# Antibody Fv mutants against OR494

Target, OR494: MEMDIRFRGDDLEALLKAAIEMIKQALKFGATITLSLDGNDLEIRITGVPEQVRKELAKEAERLAKEFGITVTRTIRGSWSLEHHHHHH

Starting Fv, numbered sequentially along each chain: VH: EVQLVESGGGLVQPGGSLRLSCAASEFTISKRQMSWVRQAPGKGLEWVSVIKLLSITRYADSVKGRFTISRDNSKNTLYLQMNSLRAEDTGVYYCARYYNVYIDYWGQGTLVTVSS VL: DIQMTQSPSSLSASVGDRVTITCQASQDIQKILNWYQQKPGKAPKLLIFDATSLHTGVPSRFSASGSGTDFTFTISSLQPEDIATYYCHQNFDYLQTFGQGTRLEIK

Backbone model:
């Protein structure tokens, strides 16, 4: 199971600080993490965590976005259904 | 106060070229996302191009390969180089500044007319 | 590309009327939807960002709601100065799009 968190903003330092805090939280749960930066978009792909942990990480991402004055979006992808092949990043 | 002043519009024949400029004041253009948004006469708004942090650029399919967005940080100025112009490129071109994911300030626009 | 379907395309209403404009996105864009006002002969200006948040200085008669694919913009009591065209705007993906616009006129 995986989720993508995208932080978007005008301040690179704010994006990186938010990402560091997300990484710290995700690693507490033994997650695998991939980062990419595309201009104003910092994407964090998190895998290897159950649904309840994903919900908590989503709440943390929203809190961090508010704290640092940036925007957050999320995508959750799974392999539990036939519709899995329709969700792709 | 934030100001965006577009210039360089005019009348051009199909297949021609123009370079639009947008002079920015009261902020550093290299620290913000900037776009060009156009509006054909009597029509709606159409996003054309964005330049993001680290000079990452994106283009609408309708202009990709023909238009180039850029900026000169020493002049605090945004540019749109428009090549191979077509009649459907006619419109008012706005310079736009972002905050995060929304446009918080628009310039007054400059008119581009592509006509024989 | 994410398509934005805005309706109605034009609307006539009287001063004091409640006006409602909708946008529908072709896919889930969460709350990454903004509303702009363009008065005749002028540049657009921001009214609402992140689907529901009023920009500084925007009168409280303006409001908006929605998330996902269905978004609504409302003027609670139409004023003469609200004559404009209104646009929704998504910036969820790399390619940004605007709705077709709603031209609002006073009867």
């Amino acid at each position: 199971m995986e989720m993508d968190i995208r932080f978007r903003g005008d301040d690179l330092e704010a994006l990186l600080k938010a990402a560091i805090e997300m990484i710290k939280q995700a690693l507490k749960f033994g997650a695998t993490i991939t980062l990419s930066l595309d201009g104003n978009d910092l994407e964090i792909r998190i895998t290897g965590v159950p649904e309840q942990v994903r919900k908590e990480l989503a709440k943390e991402a929203e809190r961090l976005a508010k704290e640092f004055g940036i925007t957050v979006t999320r995508t959750i992808r799974g392999s539990w259904s036939l519709e899995h092949h329709h969700h792709h990043h | 106060e934030v100001q965006l002043v577009e210039s360089g519009g005019g009348l051009v024949q199909p297949g021609g070229s123009l370079r639009l400029s947008c002079a920015a004041s009261e902020f550093t253009i290299s620290k913000r996302q900037m776009s060009w948004v156009r509006q054909a006469p009597g029509k709606g708004l159409e996003w054309v191009s964005v330049i993001k942090l680290l000079s990452i650029t994106r283009y609408a399919d309708s202009v990709k390969g023909r238009f180039t967005i850029s900026r000169d940080n020493s002049k605090n100025t945004l540019y749109l180089q428009m090549n191979s112009l077509r009649a459907e490129d006619t419109g008012v071109y706005y310079c736009a500044r972002y905050y995060n994911v929304y446009i918080d300030y628009w310039g007054q626009g400059t008119l581009v007319t592509v006509s024989s | 590309d994410i398509q934005m379907t805005q309706s109605p395309s034009s609307l006539s209403a009287s001063v004091g009327d409640r006006v409602t404009i909708t946008c529908q996105a072709s896919q889930d864009i969460q709350k990454i939807l903004n509303w702009y006002q363009q008065k005749p002969g002028k540049a657009p200006k921001l009214l609402i960002f992140d689907a529901t948040s009023l920009h500084t200085g925007v009168p409280s008669r303006f409001s908006a709601s929605g998330s996902g694919t269905d978004f609504t913009f409302t003027i609670s009591s139409l004023q003469p100065e609200d004559i404009a065209t209104y646009y929704c705007h998504q910036n969820f993906d790399y390619l940004q799009t605007f709705g077709q616009g709603t031209r609002l006129e006073i009867k």

All structures here are computed, and so is every verdict on whether a mutation helps, hurts or maintains binding; nothing is measured.

## Heavy-chain Y98→F and N100→Y

In CDR-H3, Y98 grazes target D10, while N100 hydrogen-bonds through its backbone to D10 and also bonds to the backbone of target G69. The mutant is predicted to bind far worse than the starting design and is dropped. It cannot be placed reliably on the target. Tyrosine may be too bulky to replace asparagine here, though Y98→F could contribute.

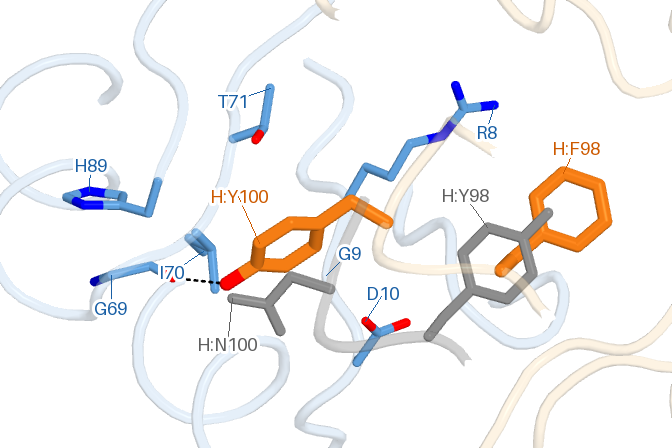
Heavy-chain Y98→F and N100→Y near target D10 and G69, with old side chains gray, new ones orange and target residues blue. Each close-up shows one of several predicted models, with close polar atoms joined by dashes; the text counts only contacts that most of the models share.

## Heavy-chain Y99→L and light-chain Q30→S

Y99 in CDR-H3 hydrogen-bonds to the backbone of target G69. Q30 in CDR-L1 rests against target T73 and bonds to the R74 backbone. Predicted affinity decreases sharply, so the starting design stays. The binding mode becomes uncertain. Leucine has no side-chain donor, and serine may be too short to replace glutamine.

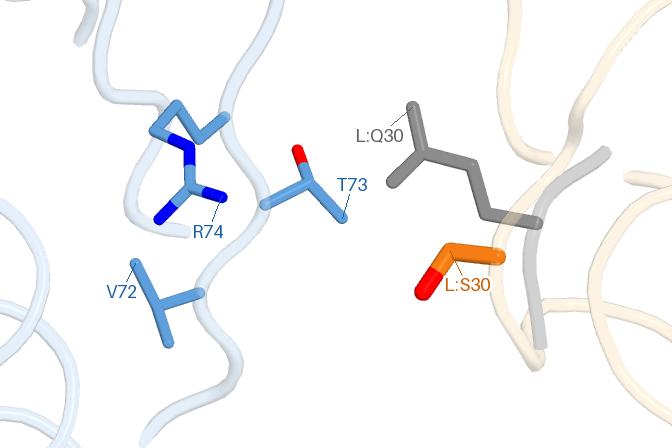
Light-chain Q30→S beside target T73 and R74.

## Heavy-chain Y99→L and V101→T

Y99 bonds to target G69, and V101, also in CDR-H3, lies against target R8 and T71. The pair is a large predicted loss and is discarded. No dependable complex emerges. Besides removing tyrosine's hydroxyl, the mutations put a polar group where valine offers a nonpolar surface, and either could matter.

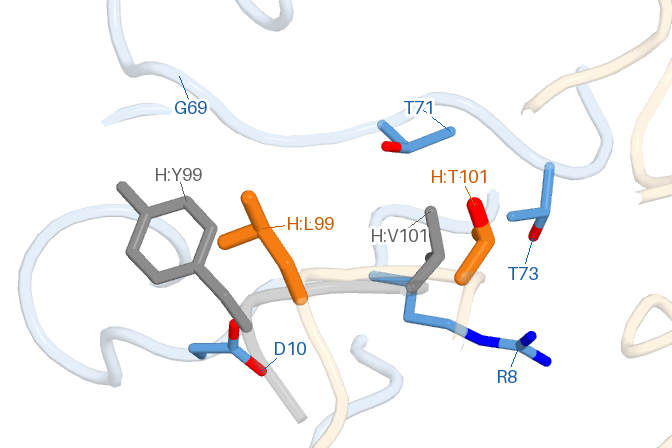
Heavy-chain Y99→L and V101→T with target R8, G69 and T71.

## Heavy-chain L53→P and L54→I

In CDR-H2, L53 covers target G39 and N40 and makes a backbone hydrogen bond to N40. L54 only brushes target L37. These mutations are predicted to weaken binding greatly and are not kept. The mutant's position is unresolved, but proline, which lacks a backbone NH and restricts loop shape, may disturb the bond to N40.

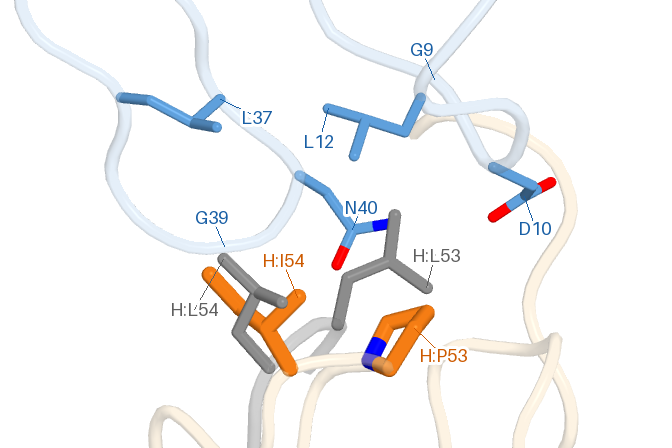
Heavy-chain L53→P and L54→I, overlaid on the earlier design's pose, near target L37, G39 and N40.

## Heavy-chain L53→Y and N100→W

L53 meets the target's G39–N40 loop, and N100 bonds to target D10 and G69. This mutant is a much poorer predicted binder, leaving the starting design in place. The model finds no trustworthy arrangement. Large aromatic rings may crowd these close approaches to the target backbone.

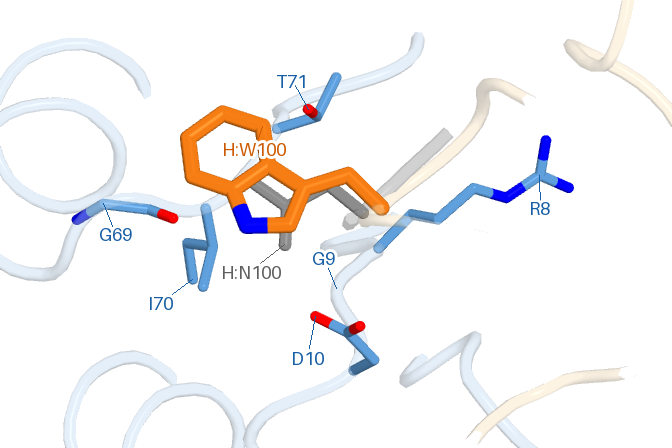
Heavy-chain N100→W near target D10, G69 and T71.

## Heavy-chain I56→T, Y99→S and V101→T, and light-chain Q96→I

I56 in CDR-H2 leans on target D38 and G39, Y99 bonds to G69, and V101 touches R8 and T71. Q96 in CDR-L3 has no consistent partner. The result is a predicted loss, and the mutant is set aside. Its placement is uncertain, though trading three contacting side chains for small alcohols plausibly costs nonpolar contact and reach.

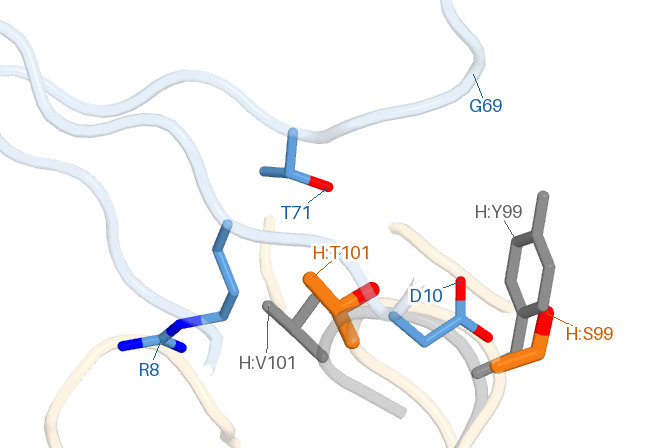
Heavy-chain Y99→S and V101→T near target R8, G69 and T71.

## Light-chain I32→V and F92→Y

I32 in CDR-L1 and F92 in CDR-L3 both rest on target T73, and F92's backbone bonds to target R6 and R8. Predicted affinity increases greatly, making this the best design so far.

V32 still touches T73. Y92 keeps both backbone bonds but now lies against R74, as does light-chain Q30. Heavy-chain R32 gains a salt bridge to target D10, and heavy-chain N100 reaches I70. Heavy-chain K52 loses its salt bridge to target D41, and heavy-chain I56 leaves D38. The Fv seems to settle differently along the target strand, though neither mutation can be credited alone.

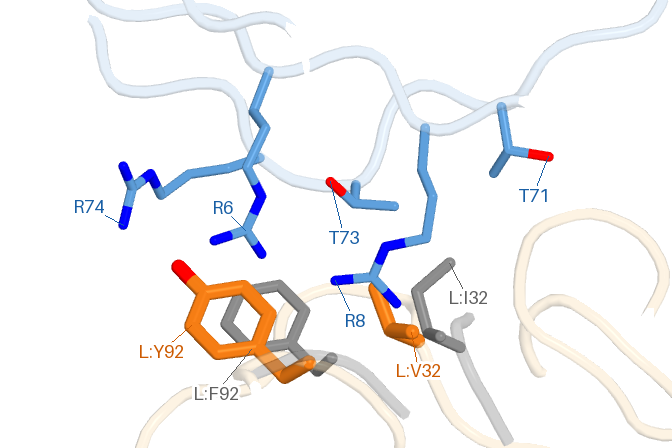
Light-chain I32→V and F92→Y with target R6, R8, T73 and R74.

## Heavy-chain R32→K and light-chain Y94→K

R32 in CDR-H1 forms a salt bridge with target D10, whereas Y94 in CDR-L3 makes no lasting contact. The mutations are predicted to strengthen binding, and both are carried forward.

K32 preserves the bridge, and K94 adds one to target D38. Heavy-chain L53 also reaches target L12, while light-chain Y92 loses its bond to R8. The new charge pair is the likeliest benefit, although it is not tested separately.

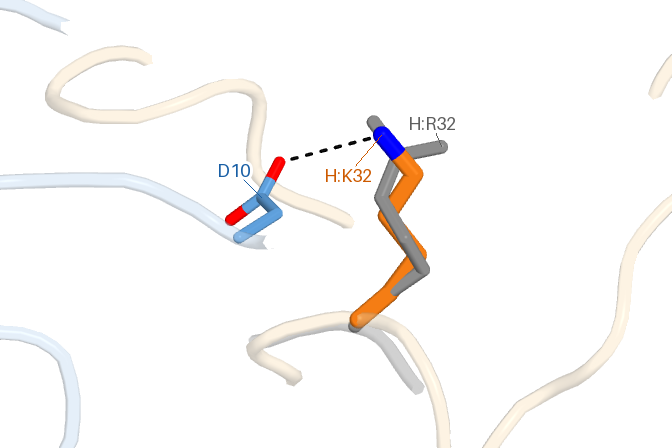
Heavy-chain R32→K beside target D10.

## Heavy-chain Q33→P and light-chain N91→Y

Q33 in CDR-H1 hydrogen-bonds to target D10 and touches N40. N91 in CDR-L3 bonds to target R8 through both backbone and side chain. The mutant is predicted to bind worse than the best design so far and is dropped.

P33 merely rests against D10, and Y91 trades the side-chain bond for packing against R8. Light-chain Y92 regains its R8 bond, but heavy-chain L53 loses its bond to N40. Poorer polar pairing around D10 and N40 may be responsible.

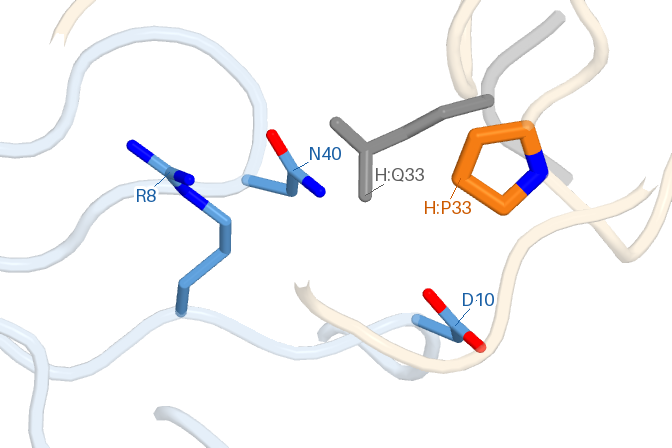
Heavy-chain Q33→P with target D10 and N40.

## Heavy-chain L54→G and R58→D, and light-chain H55→Y and N91→S

R58 in CDR-H2 forms a salt bridge with target D38, and N91 bonds to target R8. Neither L54 nor H55, in CDR-L2, holds a regular contact. Together the four give a predicted gain, and this becomes the best design so far.

S91 keeps only the backbone bond to R8, and G54, D58 and Y55 stay clear of the target. The contacts do not explain the gain. The R58 bridge appears dispensable, perhaps because light-chain K94 already pairs with D38.

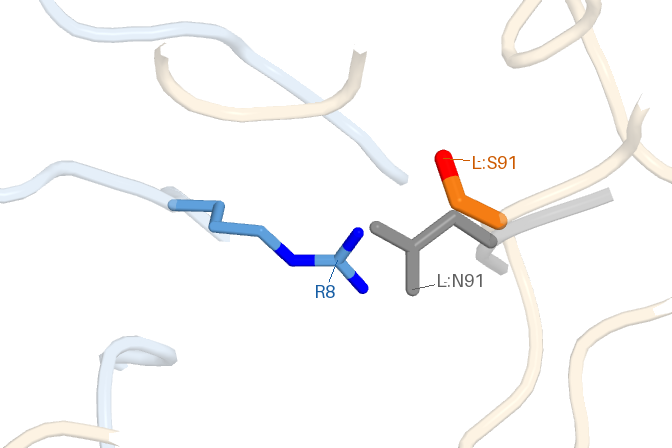
Light-chain N91→S beside target R8.

## Heavy-chain Q33→E and Y99→K, and light-chain Y92→F and L95→P

Q33 contacts target D10 and N40, and Y99 bonds to G69. Y92 engages target R6 and R74, while L95 in CDR-L3 has no steady partner. A steep predicted loss follows, and none of the four is kept. The complex is too uncertain to read. Glutamate could repel D10, and proline could reshape CDR-L3, among other possibilities.

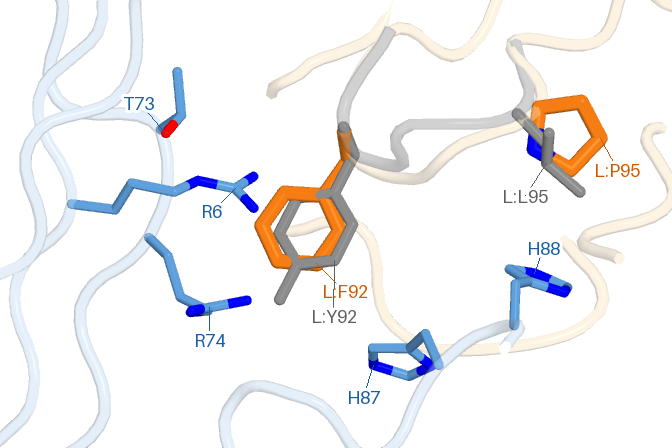
Light-chain Y92→F and L95→P, overlaid on the earlier design's pose, near target R6, T73 and R74.

## Heavy-chain S55→G and V101→F

S55 in CDR-H2 makes no sustained contact, while V101 sits against target R8 and T71. The mutant is predicted to bind far worse and is discarded. It has no well-defined placement. Phenylalanine may overfill valine's space, though glycine could also loosen CDR-H2.

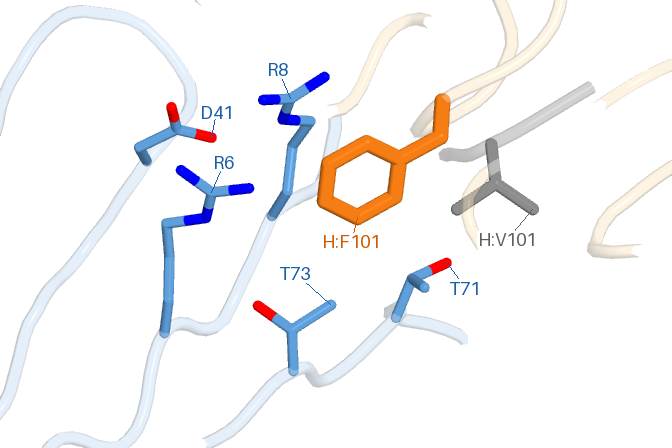
Heavy-chain V101→F near target R8, T71 and T73.

## Light-chain D50→A and S91→T

D50 in CDR-L2 skims target T71, and S91's backbone bonds to target R8. Predicted affinity is essentially unchanged, so the best design so far stays.

A50 is out of contact. T91 adds a side-chain bond to R8, but heavy-chain V101 loses its contact with that arginine. The effects may offset each other, so an extra hydrogen bond need not mean a better design.

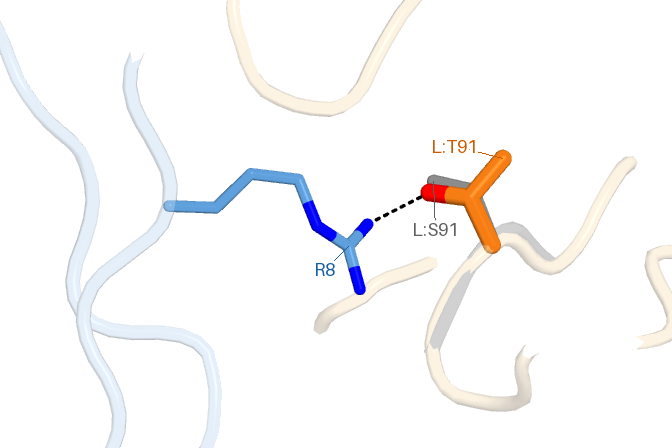
Light-chain S91→T beside target R8.

## Heavy-chain L53→F, and light-chain K31→R, D50→N and Y92→A

L53 contacts target G39 and N40. K31 in CDR-L1 forms a salt bridge with E62 on a target helix, D50 grazes T71, and Y92 engages R6 and R74. The set is predicted to weaken binding considerably and is not retained.

F53, R31 and N50 reproduce the old contacts. A92 gives up R74, and its backbone bond moves from R6 to R8. Heavy-chain Y99 loses target G69, and heavy-chain N100 loses its I70 contact and a hydrogen bond to T71. Removing the ring at 92 may unseat the neighboring CDR-H3.

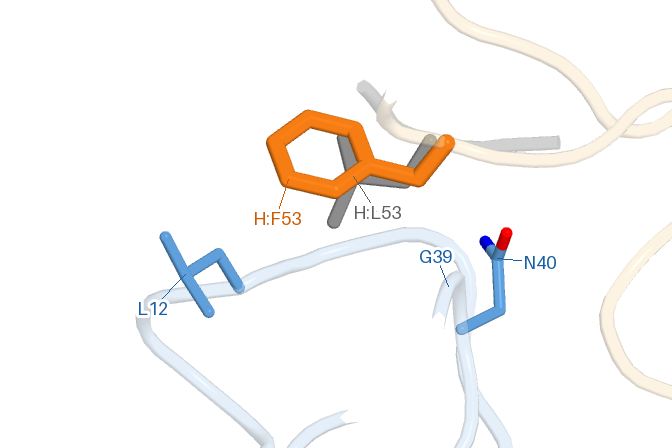
Heavy-chain L53→F near target L12, G39 and N40.

## Heavy-chain Y99→K and light-chain K94→R

Y99 bonds to the backbone of target G69, and K94 pairs with target D38. This is a poorer predicted binder than the best design so far, which stays.

K99 only brushes D10 and G69, R94 forms no steady bridge, and heavy-chain Q33 loses its bond to D10. Positive charge alone seems insufficient at either site; side-chain shape and reach probably matter too.

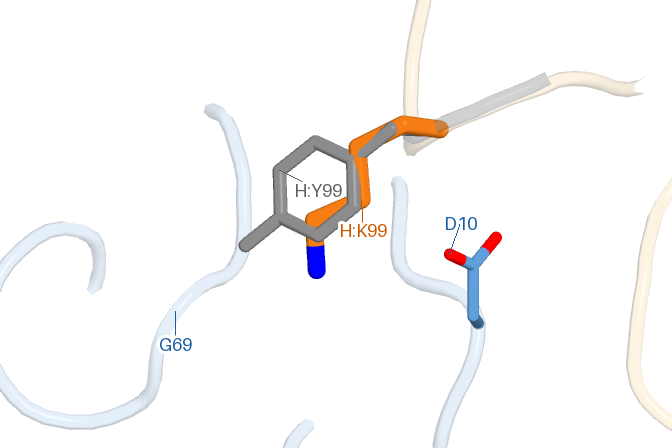
Heavy-chain Y99→K with target D10 and G69.

## Light-chain Y92→K and K94→Y

Y92 bonds to target R6 and lies against R74, while K94 bridges to target D38. Swapping the two causes a large predicted loss, and the mutant is dropped. No reliable complex is obtained. The swap probably puts positive charge near the target's arginines while withdrawing it from the aspartate.

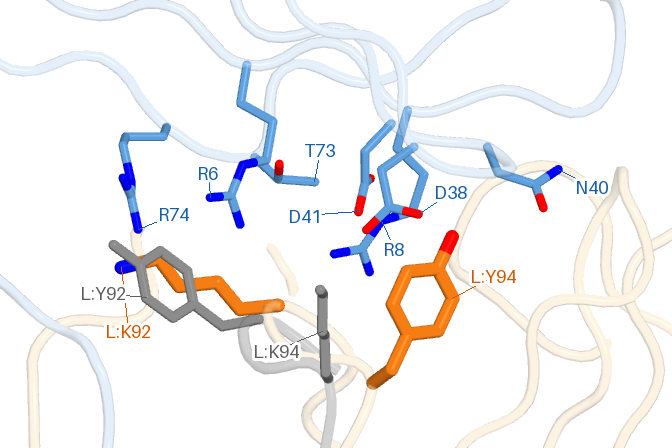
Light-chain Y92→K and K94→Y near target R6, D38 and R74.

## Heavy-chain K32→Y, L53→N and G54→L, and light-chain Y92→F

K32 bridges to target D10, L53 contacts G39 and N40, and G54 has no regular partner. Y92 meets target R6 and R74. Predicted affinity decreases markedly, so the mutations are not kept.

Y32 only grazes D10. N53 adds hydrogen bonds to G39 and N40, and L54 stays out of contact. F92 keeps tyrosine's contacts and adds a backbone bond to R8. The missing salt bridge is the clearest suspect, and the added bonds apparently do not compensate.

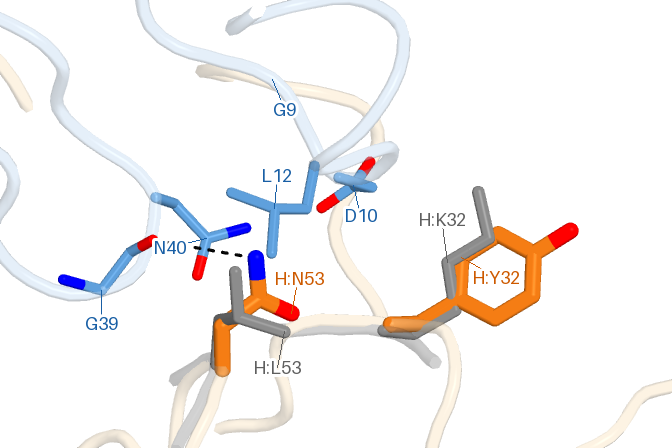
Heavy-chain K32→Y and L53→N with target D10, G39 and N40.

## Heavy-chain V101→N and light-chain S91→A

V101 nestles against target R8 and T71, and S91's backbone bonds to R8. The mutant is a far poorer predicted binder and is discarded.

A91 preserves the backbone bond. N101 hydrogen-bonds to R8 but loses valine's packing. Heavy-chain Q33 lets go of target D10 and N40, and heavy-chain N100 leaves I70. Along with the threonine and phenylalanine mutants, this suggests that 101 needs a compact nonpolar side chain.

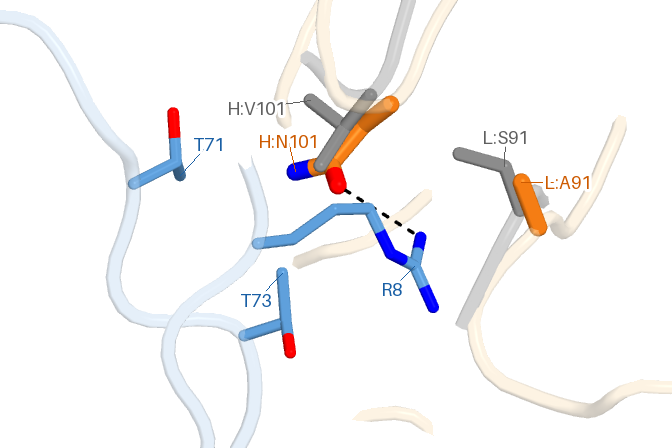
Heavy-chain V101→N and light-chain S91→A near target R8 and T71.

## The best design and what OR494 favors

The best design overall carries heavy-chain R32→K, L54→G and R58→D, and light-chain I32→V, H55→Y, N91→S, F92→Y and Y94→K. It is predicted to bind far better than the starting Fv, with a confidently modelled interface.

Its sequence: VH: EVQLVESGGGLVQPGGSLRLSCAASEFTISKKQMSWVRQAPGKGLEWVSVIKLGSITDYADSVKGRFTISRDNSKNTLYLQMNSLRAEDTGVYYCARYYNVYIDYWGQGTLVTVSS VL: DIQMTQSPSSLSASVGDRVTITCQASQDIQKVLNWYQQKPGKAPKLLIFDATSLYTGVPSRFSASGSGTDFTFTISSLQPEDIATYYCHQSYDKLQTFGQGTRLEIK

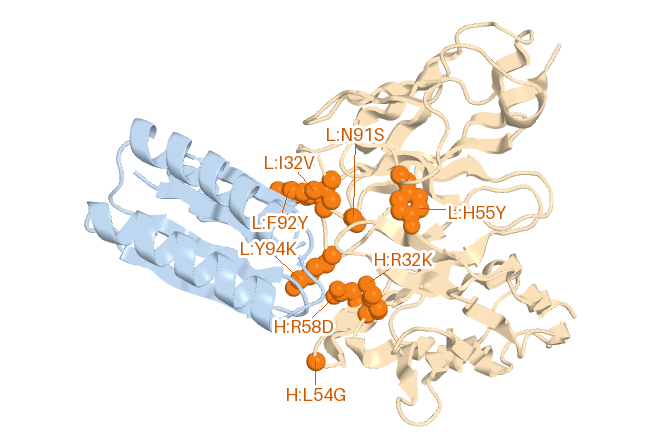
The final complex, with the target pale blue, the binder pale orange and side chains that differ from the start as orange spheres.

Every mutant combines mutations, so preferences at single positions are inferences. The predictions favor positive partners for the target's acidic residues: heavy-chain K32 for D10, light-chain K94 for D38 and light-chain K31 for E62.

Along the target's strands, they favor light-chain backbone bonds from 91 to R8 and from 92 to R6, with a small polar side chain at 91. Light-chain Y92 and Q30 lie against R74, and light-chain V32 covers T73. Heavy-chain V101 supplies a compact nonpolar surface for R8 and T71.

At the target's loops, they favor heavy-chain Y99 and N100 bonding to the G69 backbone, with N100 also meeting I70 and T71. Neutral, polar heavy-chain Q33 spans D10 and N40, while aliphatic heavy-chain L53 and I56 cover G39 and L53's backbone bonds to N40.

The predictions argue against replacing heavy-chain Y99 or L53, putting large rings at heavy-chain 100 or 101, making 101 polar, or introducing proline at heavy-chain 33 or 53. They also disfavor removing the ring at light-chain 92, or giving up the D10 and D38 salt bridges and nonpolar packing, even when new hydrogen bonds appear.